Mutations in a minibinder against a MobA/MobL family protein

The target is a MobA/MobL family protein from Eubacteriales.

Target sequence: MPCPHNEITIVQRSQRQSAVAAAAYQSGEKLFCEYDQQVKHYPEKRGIVHNEILLPANAPPEYADRNTLWNAAEAVGKQWNSQLARRWVLTIPREIPPDQYAVLVREFCEQQFVSKDMIVDFAIHDPYPPGHNPHVHVMLTMRAIDEHGKWLPKSRKVYDLDENGERIKLPSGRWKSHKEDTVDWNDQKYCEIWRHEWEVIQNRYLEANDRPERVDLRSYARQ

Starting binder: MRYTASEQAWFLLKQAEKLQDEDGEIVNNDPRAREIAREALAFAREHPGALSPRDVEFFRRVLA

A model of the two together, with the target as the first chain:
């Protein structure tokens, strides 16, 4: 059986998805999406025990407001196919005490995401204690914020140069170019890196609580 | 390195986002762009519904 959690997904405009809707879903809050002028609210969600936004130091403080944050992330995506947010649904082993869930998730998110200038919005869902593992919903911004509090582009156009340092003209009359990423954490290698780090932190918390259980996420890719 | 279908879709769609300018015109004439498009179309055949019809058409335009 595949593990349906512990994989990263993307909020895709081309698939009619919304970052504001995703945030409303995971938080249980009523949010207003300016992009489509619709209220997003999923009141049937149960067991939401924690909601928290983590900001890197250079982020505008108004992004601590969930509606403000995700409307800004939605609006900065100018293309019909913009990727608006990164989502991750994770599981915490039930053997970790509930009063440690938020601390564990915050430590992980600070270490892996906020330190790299991502804004994090996470929610902990525990609808069926004590028999079921809680789920963590993590939303990440996909653009860094510069020292002035402005969103960086995801990539920049770079003109290709010949051996003389001159731009190369194509038969169409356009200059040959490509785009370079502004940050490295939108690279697919991070899917594996972050899964590994999630395994590491969970096992550290299990050991610290004198639990023999261990999580092994290495086999996820086999599924 | 092995990725799930949704993670593969993420990578391919990230590349599609990078292949156009603010006006939606395809700006990358690099042979790598055509290779990515072939990969995306093969992926779409293997995973029906993983890419929207508009995403698939975009990659076809890259190859045209």
């Amino acid at each position: 059986m595949p593990c349906p959690h512990n994989e990263i997904t993307i909020v895709q405009r081309s698939q009619r998805q919304s970052a504001v809707a995703a945030a409303a879903y995971q938080s249980g809050e009523k949010l207003f999406c300016e992009y489509d002028q619709q209220v997003k609210h999923y009141p049937e969600k149960r067991g939401i025990v924690h909601n928290e936004i983590l900001l890197p130091a250079n982020a505008p403080p108004e992004y601590a407001d969930r509606n403000t944050l995700w409307n800004a992330a939605e609006a900065v995506g100018k293309q019909w196919n913009s990727q608006l947010a990164r989502r991750w649904v994770l599981t915490i082993p039930r053997e970790i005490p509930p009063d440690q869930y938020a601390v564990l998730v915050r430590e992980f998110c600070e270490q892996q995401f906020v330190s790299k200038d991502m804004i994090v919005d996470f929610a902990i869902h525990d609808p069926y204690p004590p028999g079921h593992n809680p789920h963590v919903h993590v939303m990440l911004t996909m653009r860094a914020i510069d020292e002035h509090g402005k969103w960086l582009p995801k990539s920049r156009k770079v003109y290709d140069l010949d051996e003389n340092g001159e731009r190369i003209k194509l038969p169409s009359g356009r200059w040959k170019s490509h785009k370079e990423d502004t940050v490295d954490w939108n690279d697919q290698k991070y899917c594996e890196i972050w899964r590994h780090e999630w395994e590491v932190i969970q096992n550290r918390y299990l050991e610290a609580n004198d639990r023999p259980e261990r999580v092994d996420l290495r086999s996820y890719a086999r599924q | 390195m092995r990725y799930t279908a949704s993670e593969q879709a993420w990578f391919l769609l990230k590349q599609a986002e990078k292949l156009q300018d603010e006006d939606g015109e395809i700006v990358n004439n690099d042979p790598r762009a055509r290779e990515i498009a072939r990969e995306a179309l093969a992926f779409a055949r293997e995973h029906p519904g993983a890419l929207s019809p508009r995403d698939v058409e975009f990659f076809r335009r890259v190859l045209a």

All structures and changes in binding described here are computed predictions, and none has been measured.

In the first round, the binder's K14G/R54E variant is compared with the starting sequence, and its predicted binding is better. Glycine in helix 1 gives up K14's salt bridge to target D181 and hydrogen bond to the backbone of target N186. In helix 3, E54 stays against target W80 and gains a salt bridge to target R16. The charge reversal may outweigh the lost lysine contacts, though neither mutation is tried alone. This variant becomes the parent sequence.

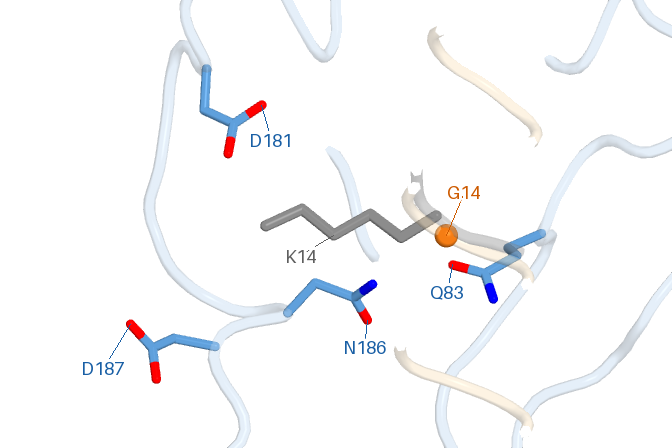
K14G near target Q83, D181 and N186, with the old side chain gray, the new one orange and target residues blue. Throughout, dashed lines are the polar contacts of just the one model drawn; a bond that most other predictions lack is treated as absent in the text.

Relative to the parent sequence, L13V seems to disfavor complex formation in the model. Valine keeps leucine's contact with target Q12 and adds one with target Q83, so the contacts do not explain the decline. Valine's lower preference for helices may contribute. L13 stays.

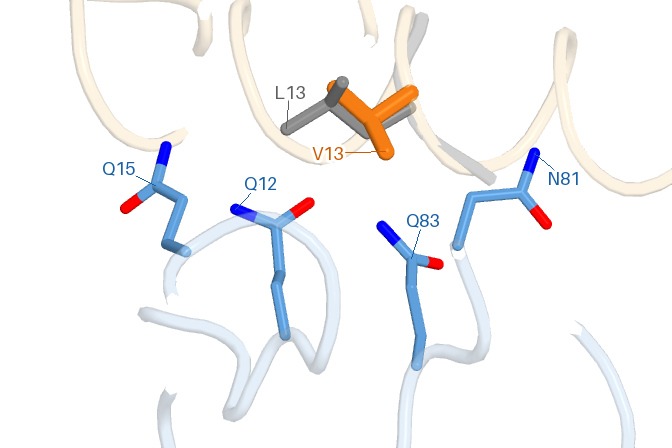
L13V near target Q12 and Q83.

Carrying S6N/W10V, the modelled complex appears less stable than with the parent sequence. The binder's N6 keeps serine's hydrogen bond to target E7 and adds one to the backbone of target I8. However, W10 lies against target I10, N186 and C191, while valine reaches only I10. Losing that broad aromatic surface is the likelier cost, and the pair is dropped.

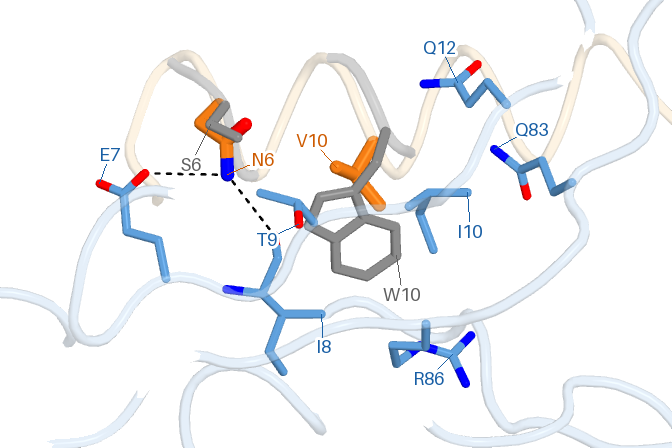
S6N/W10V near target E7, I8, I10 and Q83.

With L13Q/E17P/D55G, the complex is predicted to weaken greatly. The binder's Q13 hydrogen-bonds to target Q12 and S14, but proline removes E17's salt bridge to target K154 and hydrogen bonds to target Q79 and Q83. Glycine removes D55's hydrogen bond to target S14, and the binder's E54 loses target R16. With helices 1 and 3 both affected, the blame cannot be assigned, and none of the mutations is kept.

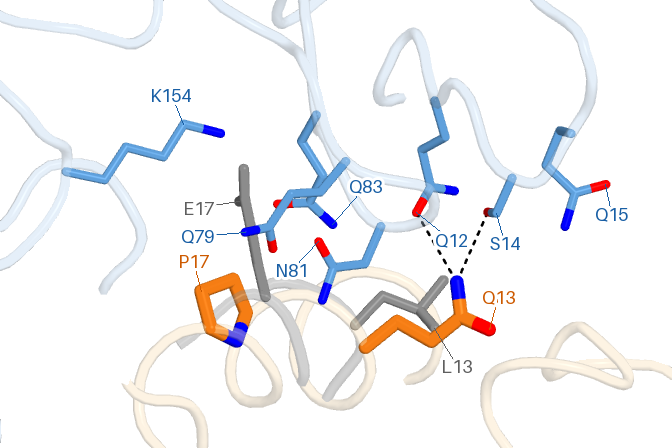
L13Q and E17P near target Q12, S14, Q83 and K154.

The Y3H/E17F variant, set against the parent sequence, is a much weaker predicted binder. Histidine still touches target Q188 but loses tyrosine's hydrogen bond to its backbone and the contact with target C191. Phenylalanine rests against target S82 and K154 as glutamate does, yet cannot form the salt bridge or side-chain hydrogen bond. Filling this space is probably not enough, although Y3H may share the cost. Both are set aside.

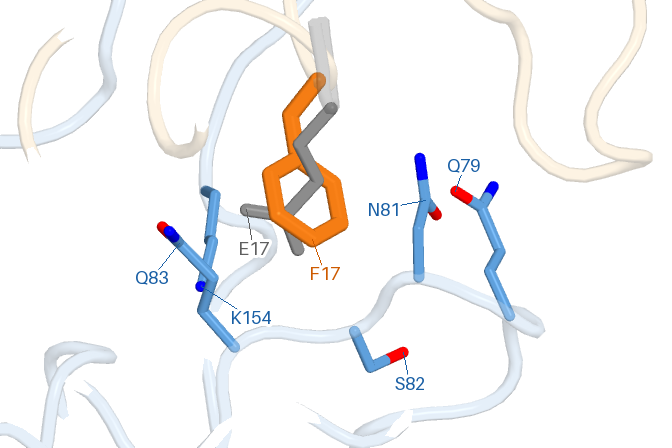
E17F near target S82, Q83 and K154.

If the binder mutation E7K is tested, it is expected to come out far behind the parent sequence. The original glutamate in helix 1 touches target C191 and forms a salt bridge with target R195. The lysine variant yields no reliable bound structure, so its contacts are unknown, but repulsion from R195 is a reasonable inference. The glutamate stays.

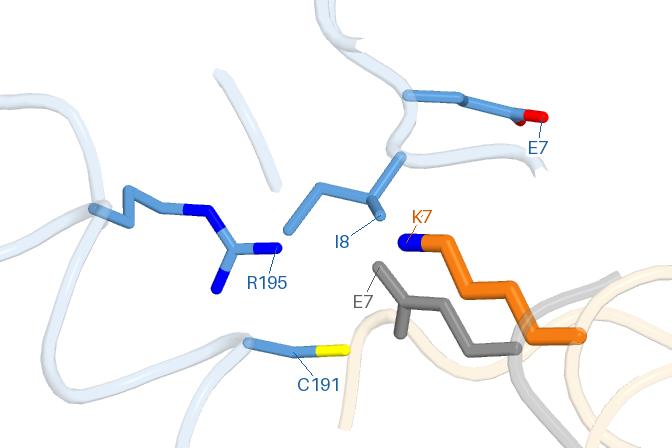
Binder E7K near target C191 and R195.

E17P alone is next assessed against the parent sequence, and its predicted binding is worse. Proline only grazes target Q79, N81 and K179, and glutamate's bonds to target K154 and Q83 disappear, as does the binder's E54 pairing with target R16. Proline may also distort the end of helix 1. The decline is smaller than with L13Q/E17P/D55G, suggesting that the other mutations added to the cost there. E17 is retained.

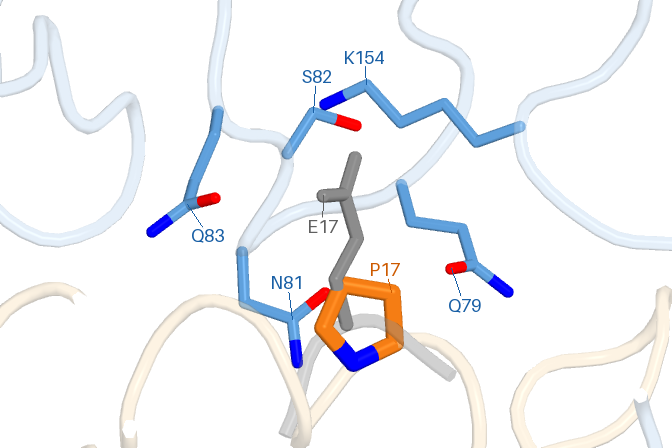
E17P near target Q79, N81, Q83 and K154.

Relative to the parent sequence, F11L/K18R/E22Q is predicted to disfavor complex formation. Leucine still meets target Q188, arginine preserves the salt bridge to target D181 and adds hydrogen bonding to target K179, and loop position 22 has no lasting contact either way. The binder's E54 again loses target R16, but the contacts offer no clear explanation. The set is discarded.

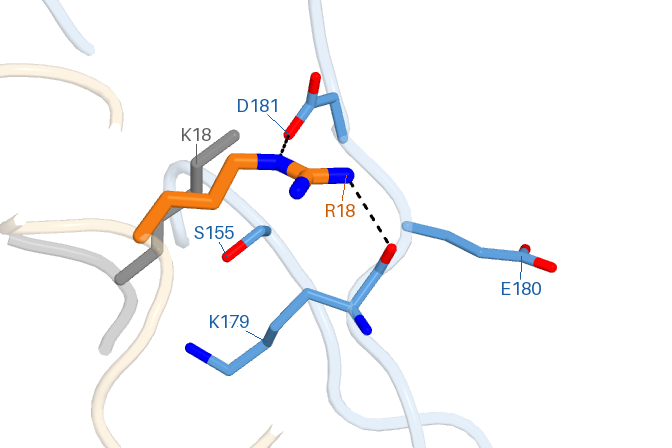
K18R near target K179 and D181.

Carrying S52D/F58D, the complex appears far less stable in the prediction, and no dependable binding arrangement emerges. In the parent sequence, loop residue S52 sits at the edge of target S14 and Q15, while F58 in helix 3 leans on target W80. Replacing an aromatic partner for tryptophan with a small charged group is plausibly costly, though S52D could also matter. Neither is kept.

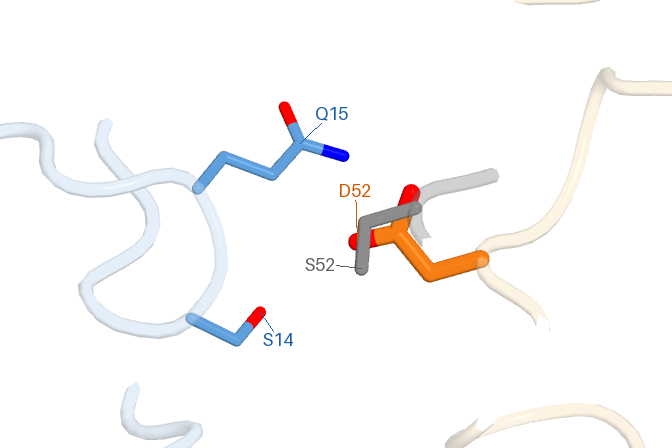
S52D near target S14 and Q15.

With S6M/Q20E, the complex is predicted to hold about as well as before. Methionine trades serine's hydrogen bond to target E7 for contact with target T9. In the loop after helix 1, E20 hydrogen-bonds to target W80 in place of N81 and K179, while the binder's D21 and E25 gain salt bridges to target K157 and R174. Gains and losses may cancel, and the parent sequence stands.

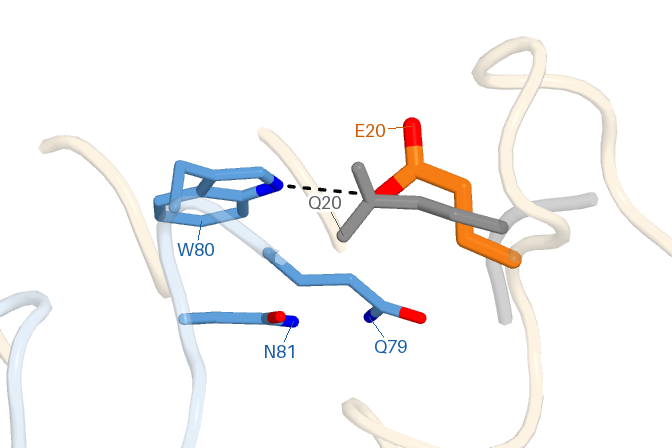
Q20E near target Q79, W80 and N81.

The L13R/E17Q variant, set against the parent sequence, is expected to bind far more weakly. Arginine keeps the contact with target Q12. Glutamine hydrogen-bonds to target K154 and the backbone of target N81 but lacks the charge for a salt bridge. The binder's D55 and F58 also lose target S14 and W80. Glutamate's charge may matter beyond its shape, though L13R confounds the comparison. The pair is dropped.

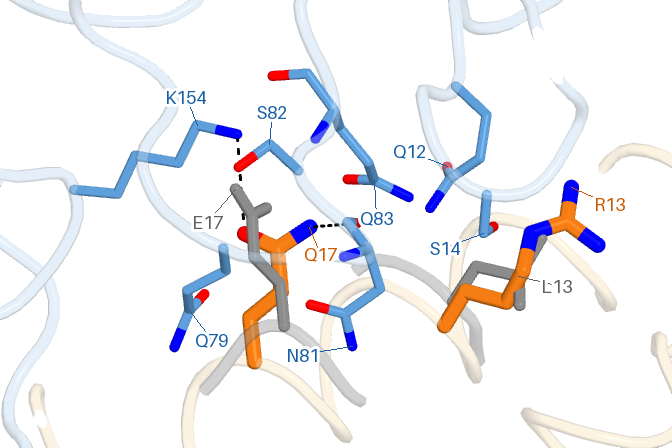
L13R/E17Q near target Q12, N81 and K154.

If E17N/E54Q is tested, it should, by prediction, fall far behind the parent sequence. The shorter asparagine scarcely reaches target Q83 and K154, and Q54 stays on target W80 without pairing with target R16. Both mutations neutralize an acid facing a positive charge, which probably accounts for the decline. Both glutamates stay.

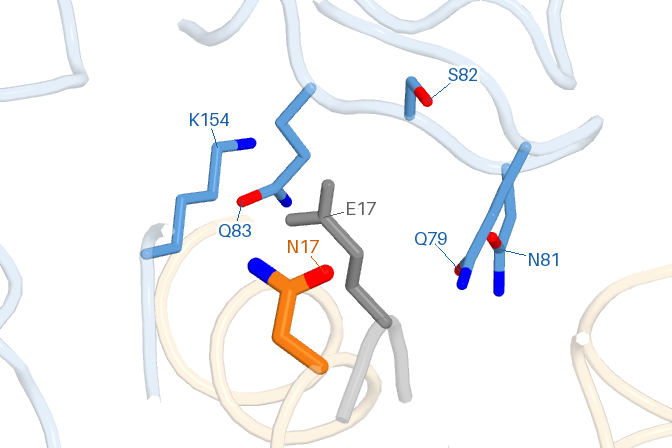
E17N near target Q83 and K154.

The E17R/E54R/F58L variant is weighed against the parent sequence, and its computed binding is far worse. R17 puts a positive charge close to target R143 and K154, R54 forfeits the salt bridge to target R16, and leucine loses phenylalanine's contact with target W80. Repulsion and lost aromatic packing could both contribute, and nothing is carried forward.

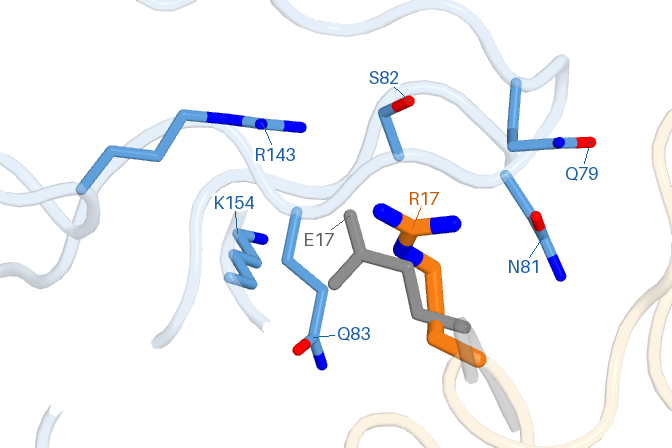
E17R near target R143 and K154.

Relative to the parent sequence, G14Y is predicted to favor complex formation. Glycine makes only glancing contact with target Q83 and N186, whereas tyrosine lies against target K154, D181 and N186 and hydrogen-bonds to D181. Its ring probably fills the vacant space while its hydroxyl suits the polar surroundings, and replacing glycine may also steady helix 1. Y14 joins the parent sequence.

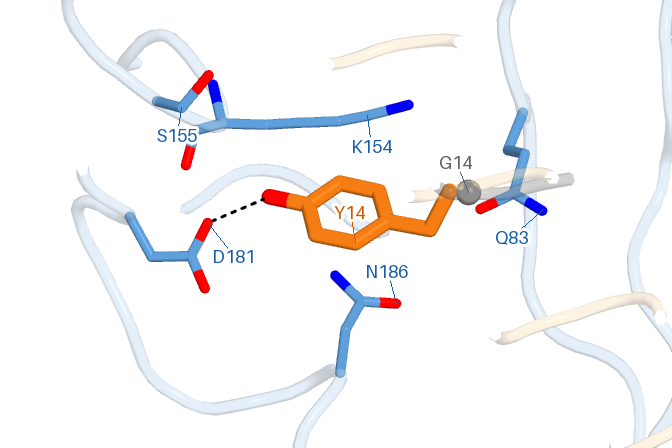
G14Y near target K154, D181 and N186.

Carrying V27I/I36V/D55E, the modelled complex appears more stable than with the parent sequence. Loop residue I27 settles against target K179, and position 36 in helix 2 stays out of the interface. E55 keeps aspartate's hydrogen bond to target S14, adds one to target Q15, and lies against both and target W80. The binder's S52 also gains a hydrogen bond to the backbone of target S14. Longer reach at 27 and 55 may explain the gain, but no mutation is isolated. All three enter the parent sequence.

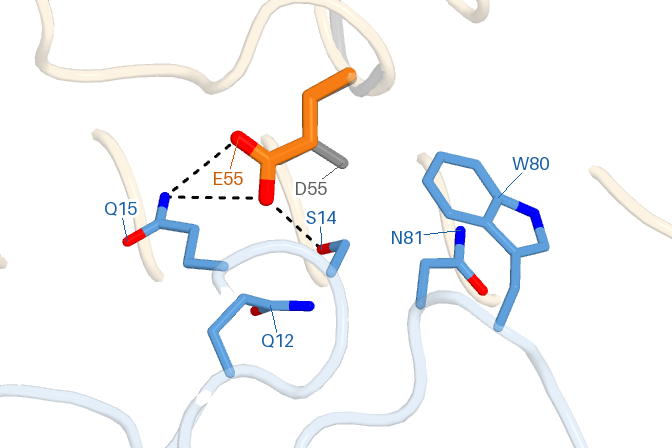
D55E near target S14, Q15 and W80.

With T4Y/L13H/E25Q, the complex is expected to weaken sharply. Tyrosine adds contacts with target N6 and R195, histidine still meets target Q12, and Q25 loses a faint contact with target R174. Meanwhile, the binder's Y3 loses its hydrogen bond to target Q188, and its W10 loses target I8 and R86. Helix 1 may sit differently, though the responsible mutation is unclear. The set is discarded.

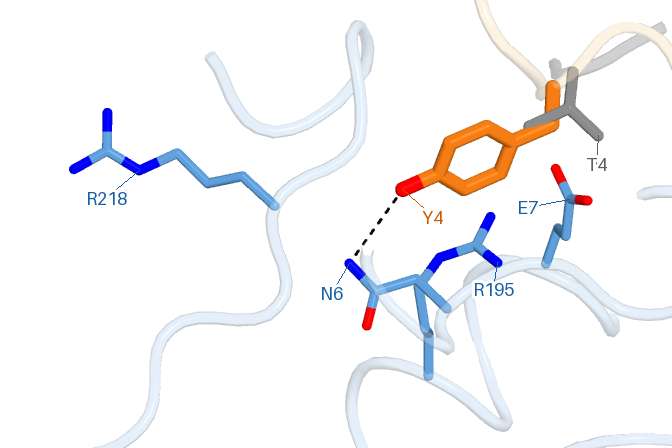
T4Y near target N6, E7 and R195.

The E55L variant, set against the parent sequence, is a far weaker predicted binder. Leucine cannot make glutamate's hydrogen bonds to target S14 and Q15, and only brushes target S14 and W80. The binder's Y3, W10 and S52 lose hydrogen bonds too. Despite the nearby tryptophan, this site appears to need a hydrogen-bond acceptor, so E55 stays.

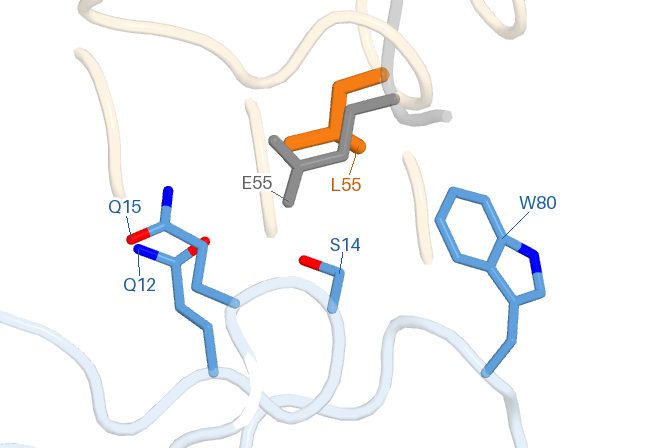
E55L near target S14, Q15 and W80.

If E25D is tested, it is predicted to come out level with the parent sequence. Aspartate forms a salt bridge with target R174, which glutamate only skims. An ion pair on a loop may gain little over contact with water, and the mutation is not adopted.

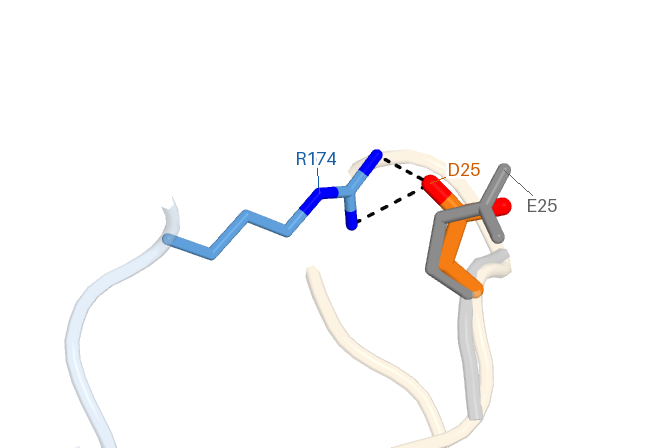
E25D near target R174.

The best design carries K14Y/V27I/I36V/R54E/D55E relative to the start. It is predicted to bind far better, with a confidently modelled interface.

Final binder: MRYTASEQAWFLLYQAEKLQDEDGEIINNDPRAREVAREALAFAREHPGALSPEEVEFFRRVLA

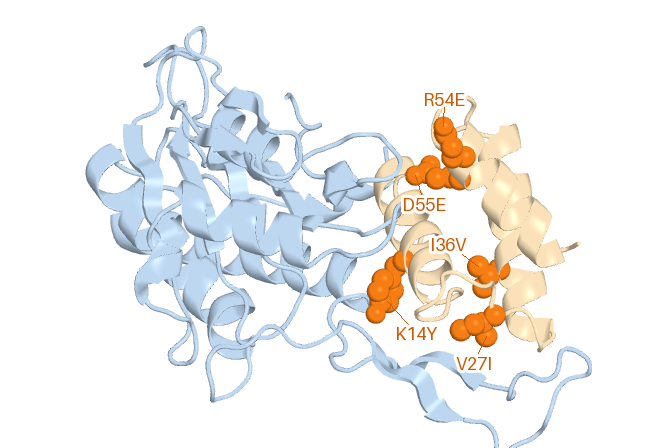
The final complex, with the target pale blue, the binder pale orange and side chains that differ from the start as orange spheres.

For this target, the predictions favor a helix 1 that combines acids with aromatic residues. Single mutations support binder E7 facing target R195, E17 facing target K154 and Q83, Y14 over glycine beside target D181 and N186, and L13 over valine beside target Q12. Combined mutations suggest also keeping binder W10 against target I10, N186 and C191, and Y3 against target Q188.

In helix 3, the predictions favor binder E55 for hydrogen bonding to target S14 and Q15 and, less certainly, F58 against target W80. Binder E54 is reasonable to keep, although its salt bridge to target R16 is absent from the final model. The changes to avoid are a positive charge at binder position 7, loss of the glutamate at 17, a nonpolar residue at 55 and, probably, smaller side chains at 10 and 58. An extra salt bridge from loop position 25 brings no predicted benefit.